Researcher: The target is the UPF0125 protein DCS88_10350 from Alphaproteobacteria.

Target sequence: MKVSVAYAEPKKQMVLDVDVDEGASAVVAIERSGILARIPQINLAESKIGIFGKLIKPEQVLSPGDRLEIYRPALGKPPKKDRAAKEVAAEE

Starting nanobody, numbered sequentially along the chain: QVQLVESGGGLVRPGGSLRLSCAASGSISRILVYGWYRQAPGKQRELVARIGSFGDTNYADSVKGRFTISRDNAKNAVYLQMNSLKPEDTAVYYCNAQVYPSSFSSYWGQGTQVTVSS

Modeller: All structures and binding effects here are computed predictions, not laboratory measurements.

Researcher: What does Q98Y, in the nanobody's CDR3, do?

Modeller: The modelled interaction gets far weaker. Gln98 hydrogen-bonds to the backbone of target Ile42 and Leu44 and rests against Asn43. With tyrosine, no reliable binding mode emerges. A rigid ring probably cannot reproduce the bonds made by glutamine's slim amide, so the starting design stays.

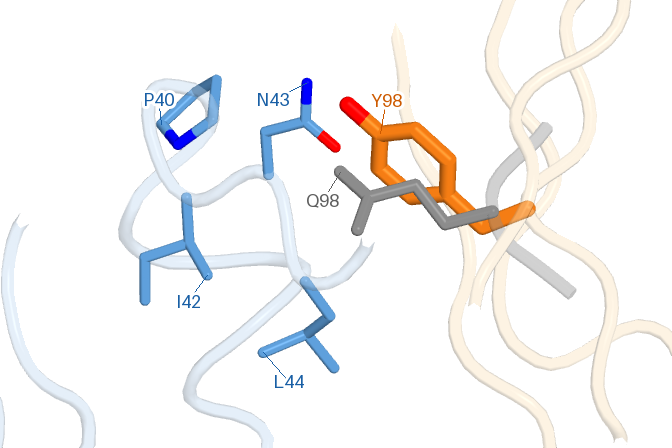
Q98Y beside target Pro40, Ile42, Asn43 and Leu44, with the old side chain gray, the new one orange and target residues blue. The close-ups each come from a single predicted structure, whose polar contacts are dashed; the description keeps to bonds found in a majority of the models.

Researcher: And S102F, further along that loop?

Modeller: Predicted affinity is about the same. Serine and phenylalanine both only graze target Glu59, so the ring finds little to cover. Elsewhere, binder Asn58 gains backbone hydrogen bonds to target Ala37 and Arg38, while binder Arg50 loses its bond to Pro40. Ser102 stays.

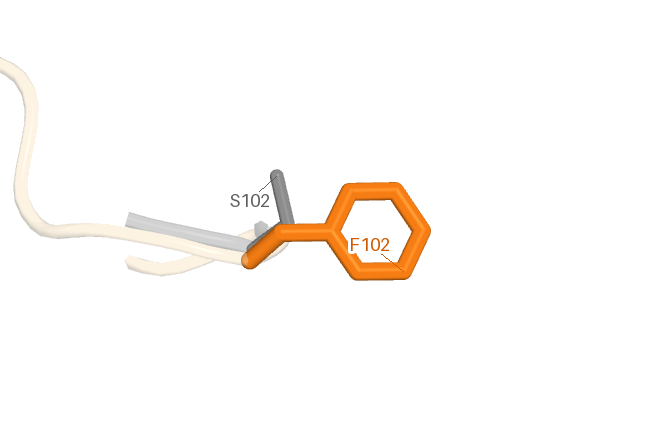
S102F, with no target residue close enough to draw.

Researcher: What about T57A in CDR2?

Modeller: The design is about as likely to bind, by the model. Thr57 brushes target Ala37, and alanine makes no lasting contact. That touch seems to contribute little, and the mutation is dropped.

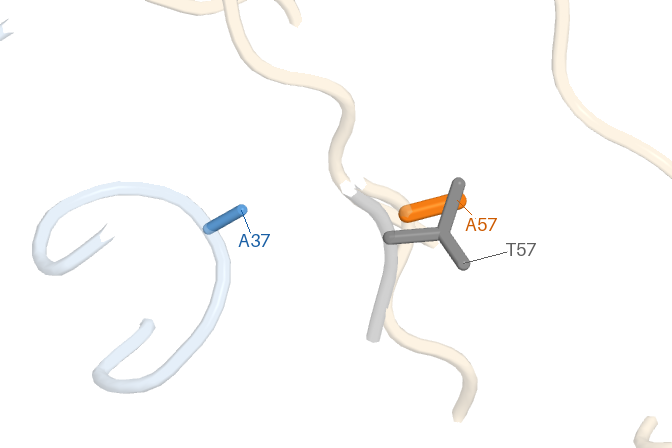
T57A near target Ala37.

Researcher: Suppose we combine R50K in CDR2 with S106Q in CDR3.

Modeller: The pair is expected to enhance affinity. Arg50 hydrogen-bonds to the backbone of target Leu36 and Pro40 and lies against Pro40. Lysine keeps the Pro40 contacts and gives up the Leu36 bond, but also packs against Ala37. Gln106, like the serine, only skims target Asn43 and Ala45. Binder Asp56 now meets target Gly34, and binder Asn58 meets Pro40. The slimmer lysine may let CDR2 settle closer, although neither mutation can be credited alone. Both carry forward in the best design so far.

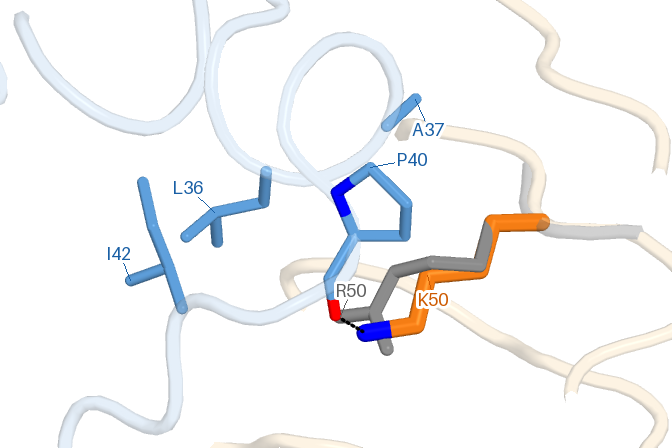
R50K among target Leu36, Ala37, Pro40 and Ile42.

Researcher: How does S105A in CDR3 compare with that?

Modeller: It is less likely to bind, by the model. Ser105 has a faint contact with target Ala45, which alanine lacks. Binder Gln98 exchanges its backbone bonds to Ile42 and Leu44 for a bond to Asn43, binder Ser53 stops packing against target Glu31, and binder Phe104 reaches Ala45. The cost may come from this rearrangement more than from the serine's own contact. Ser105 remains.

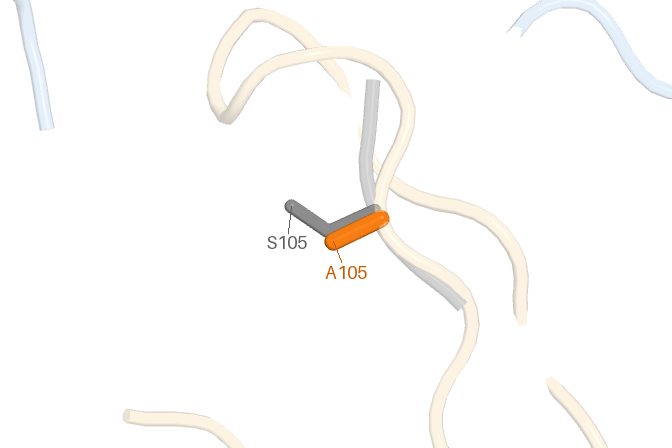
S105A, with the old binder laid onto the new pose and no target residue near enough to show.

Researcher: What happens with V99T, also in CDR3?

Modeller: It is expected to reduce affinity here. Neither valine nor the similarly shaped but more polar threonine keeps contact with the target, so the contacts offer no explanation. Valine stays.

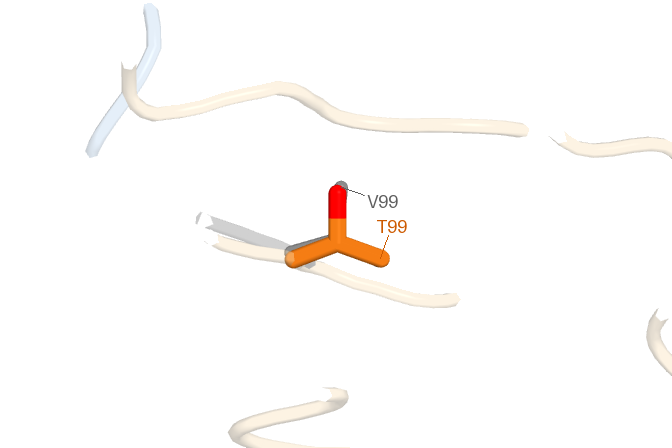
V99T, with the earlier binder overlaid on the new pose and no target residue in range.

Researcher: And adding a hydroxyl in CDR3 with F104Y?

Modeller: That design is far less likely to bind, by the model. Phe104 sits against target Val27, Leu44 and Pro58, a nonpolar patch, and the tyrosine version has no dependable pose. The hydroxyl may crowd the patch or be buried without a hydrogen-bond partner. Phenylalanine is retained.

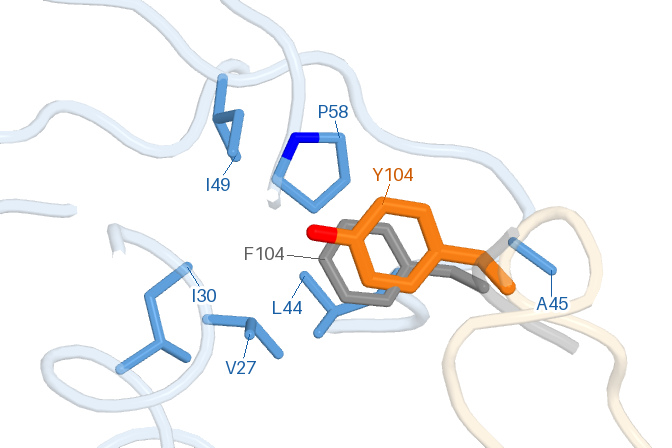
F104Y with target Val27, Ile30, Leu44, Ala45, Ile49 and Pro58.

Researcher: What does L32W do in CDR1?

Modeller: A large drop in affinity is expected. Binder Leu32 fits against target Glu31 and Leu36, whereas tryptophan leaves the complex without a convincing arrangement. Its double ring is probably too bulky for that space, and leucine stays.

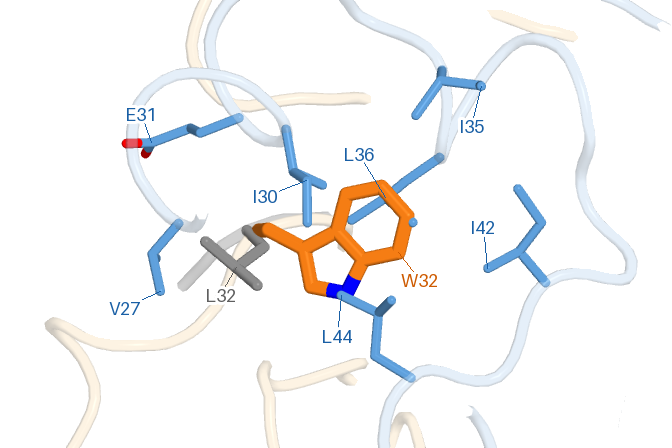
L32W laid onto the earlier design's pose, near target Val27, Glu31, Leu36 and Ile42.

Researcher: How about D56T in CDR2?

Modeller: The modelled interaction gets stronger. Asp56 touches only target Gly34, while threonine also packs against Ala37 and Arg38. Binder Val33 gains Ala37, and binder Asn58 trades its Pro40 contact for a hydrogen bond to the Arg38 backbone. An uncharged side chain with a methyl group plausibly lies against this helix more easily than a carboxylate, which prefers water. This becomes the best design so far.

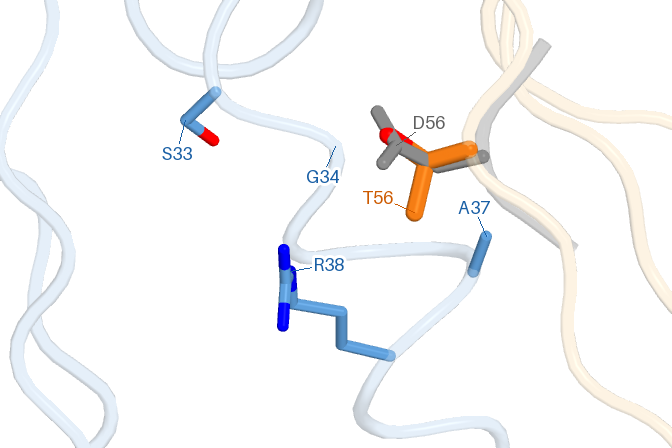
D56T beside target Ser33, Gly34, Ala37 and Arg38.

Researcher: With Thr56 present, what does S105A do?

Modeller: It weakens the modelled interaction. The light touch on target Ala45 disappears. Binder Gln98 again picks up Asn43 and loses its Ile42 backbone bond, and Phe104 gains Ala45. Binder Val33 and Ser53 lose their packing on target Ala37 and Glu31, respectively. The similar rearrangement suggests an indirect effect, and the mutation is left out.

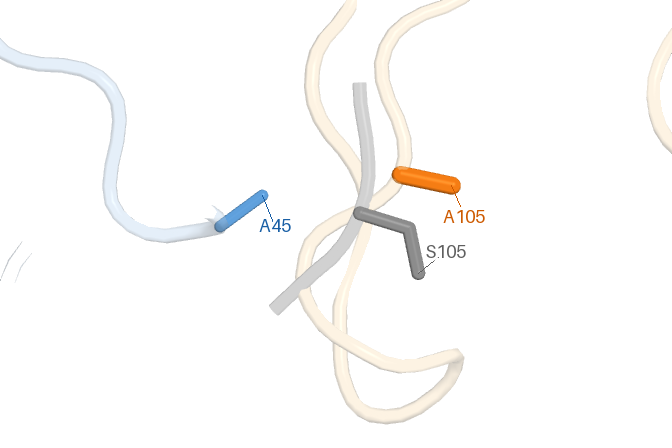
S105A near target Ala45.

Researcher: What about P101S in CDR3?

Modeller: The design is more likely to bind, by the model. Pro101 has no persistent target contact, and serine only just reaches target Glu59, which hardly explains the gain. Removing proline's backbone constraint might help the loop seat Tyr100 and Phe104, but that is conjecture. Ser101 joins the best design so far.

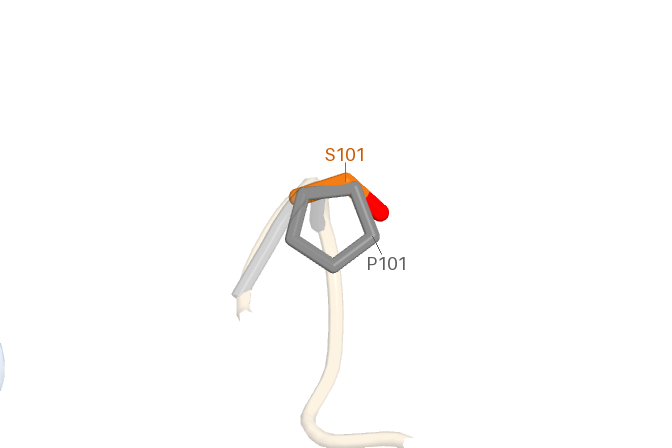
P101S, with the old binder superimposed on the new pose and no target residue close enough to appear.

Researcher: And S103G together with S105A, in the same loop?

Modeller: Expected affinity hardly moves. Position 103 stays clear of the target as serine or glycine, and position 105 grazes target Ala45 with either side chain. Neither mutation is adopted.

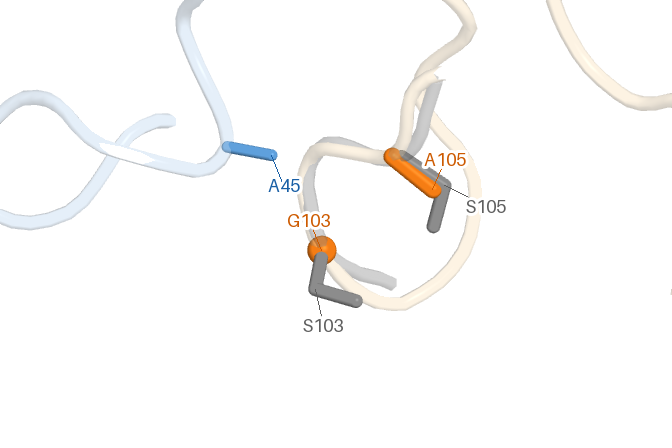
S103G and S105A, with target Ala45.

Researcher: Does Y34M in CDR1 change anything?

Modeller: The modelled interaction is about as strong as before. Neither tyrosine nor methionine holds a contact with the target. Binder Lys50 regains a hydrogen bond to the Pro40 backbone, without evident benefit, so Tyr34 stays.

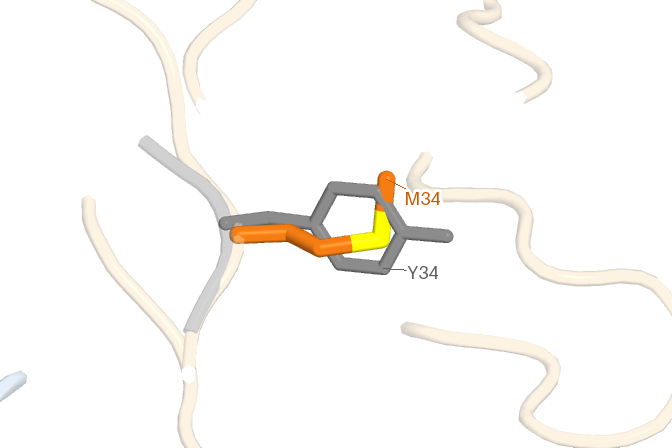
Y34M, with no target residue within drawing distance.

Researcher: How does V99T fare on the best design so far?

Modeller: This time predicted affinity is essentially level. Both residues still lack a stable target contact. The earlier penalty may depend on the surrounding sequence, which now includes Thr56 and Ser101. Valine is kept.

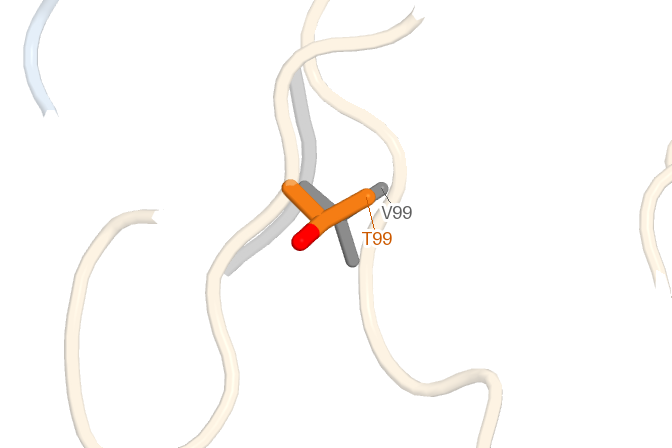
V99T, with no target residue nearby to draw.

Researcher: And removing a side chain with S102G?

Modeller: By the model, binding is about equally likely. Neither serine nor glycine engages the target. Given the phenylalanine result, this position seems tolerant of size, and it stays serine.

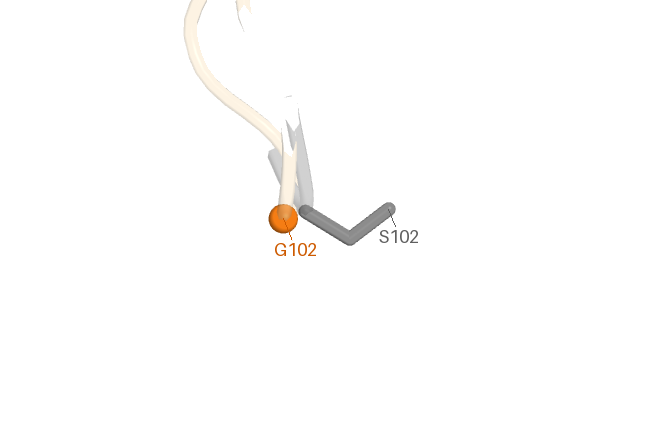
S102G, with no target residue close enough to show.

Researcher: What if L32N in CDR1 accompanies F54Y in CDR2?

Modeller: The modelled interaction becomes much weaker. Asn32 hydrogen-bonds to target Glu31 but loses leucine's packing against Glu31 and Leu36. Tyr54 keeps phenylalanine's contact with Glu31 but loses target Arg32. The nanobody shifts: its Arg30 no longer packs on Glu31, and its Val33 leaves Leu36 and Ala37. Binder Lys50 gains backbone bonds to Pro40 and Ile42, and binder Asn58 touches Pro40. The new bonds apparently cannot replace the lost packing, though the blame cannot be assigned to either mutation. Both are discarded.

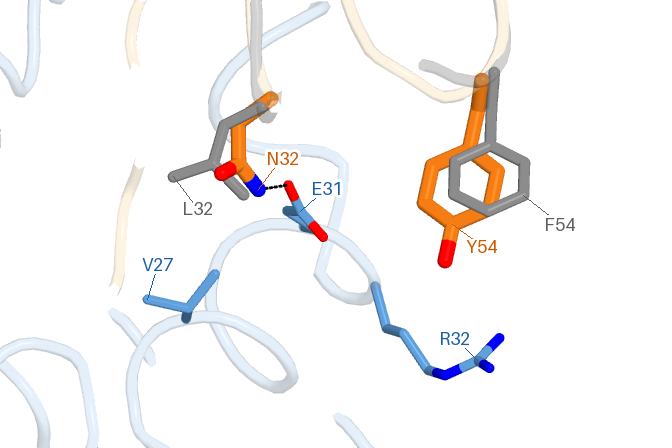
L32N and F54Y near target Val27, Glu31 and Arg32, with the old binder laid onto the new pose.

Researcher: What does S105A do alone, now that Ser101 is present?

Modeller: Affinity is expected to stay about the same. The pose moves, yet alanine skims target Ala45 just as serine does. Its effect seems to depend on the rest of the loop, and Ser105 stays.

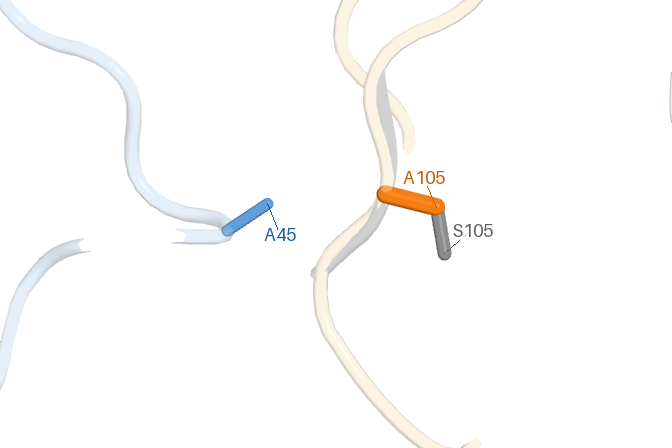
S105A beside target Ala45, with the previous binder overlaid on the new pose.

Researcher: Which design is best overall?

Modeller: The one carrying R50K, D56T, P101S and S106Q. It is far more likely to bind than the starting nanobody, by the model, and its interface is predicted with confidence.

Its sequence: QVQLVESGGGLVRPGGSLRLSCAASGSISRILVYGWYRQAPGKQRELVAKIGSFGTTNYADSVKGRFTISRDNAKNAVYLQMNSLKPEDTAVYYCNAQVYSSSFSQYWGQGTQVTVSS

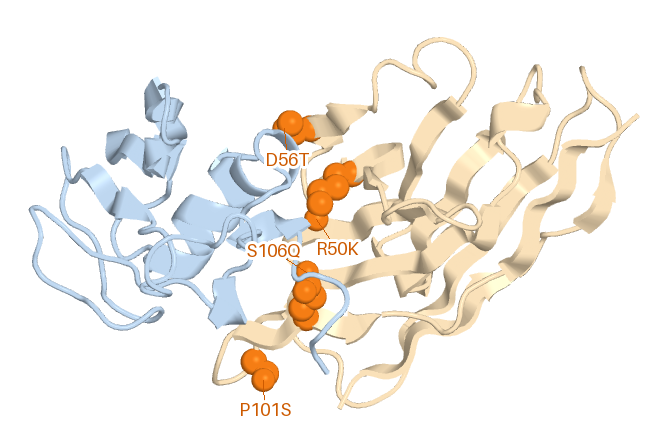
The whole final complex, with the target pale blue, the binder pale orange and side chains that differ from the start as orange spheres.

Researcher: So what does this target want from a binder?

Modeller: The predictions favor close packing with a few well-placed polar groups. Target Glu31 takes a salt bridge from binder Arg30 and a hydrogen bond from Ser53. Nonpolar binder Leu32, Val33 and Phe54 together cover target Glu31, Arg32, Leu36 and Ala37. Binder Leu47 and Lys50 rest against target Pro40, while a small, uncharged Thr56 suits Gly34, Ala37 and Arg38.

Amides at binder Asn58 and Gln98 bond to the target's backbone, the first at Ala37 and Arg38, the second at Ile42 and Leu44. The aromatic rings of binder Tyr100 and Phe104 cover target Val27 and Pro58, with Tyr100 also bonding to Glu59 and Phe104 reaching Leu44. Serine is preferred to proline at binder position 101.

The predictions argue against tyrosine at binder positions 98 or 104, tryptophan at 32, and Asn32 paired with Tyr54. The mutations tried at binder positions 34, 57, 99, 102, 103 and 105 bring no predicted gain, and those at 99 and 105 sometimes carry a cost.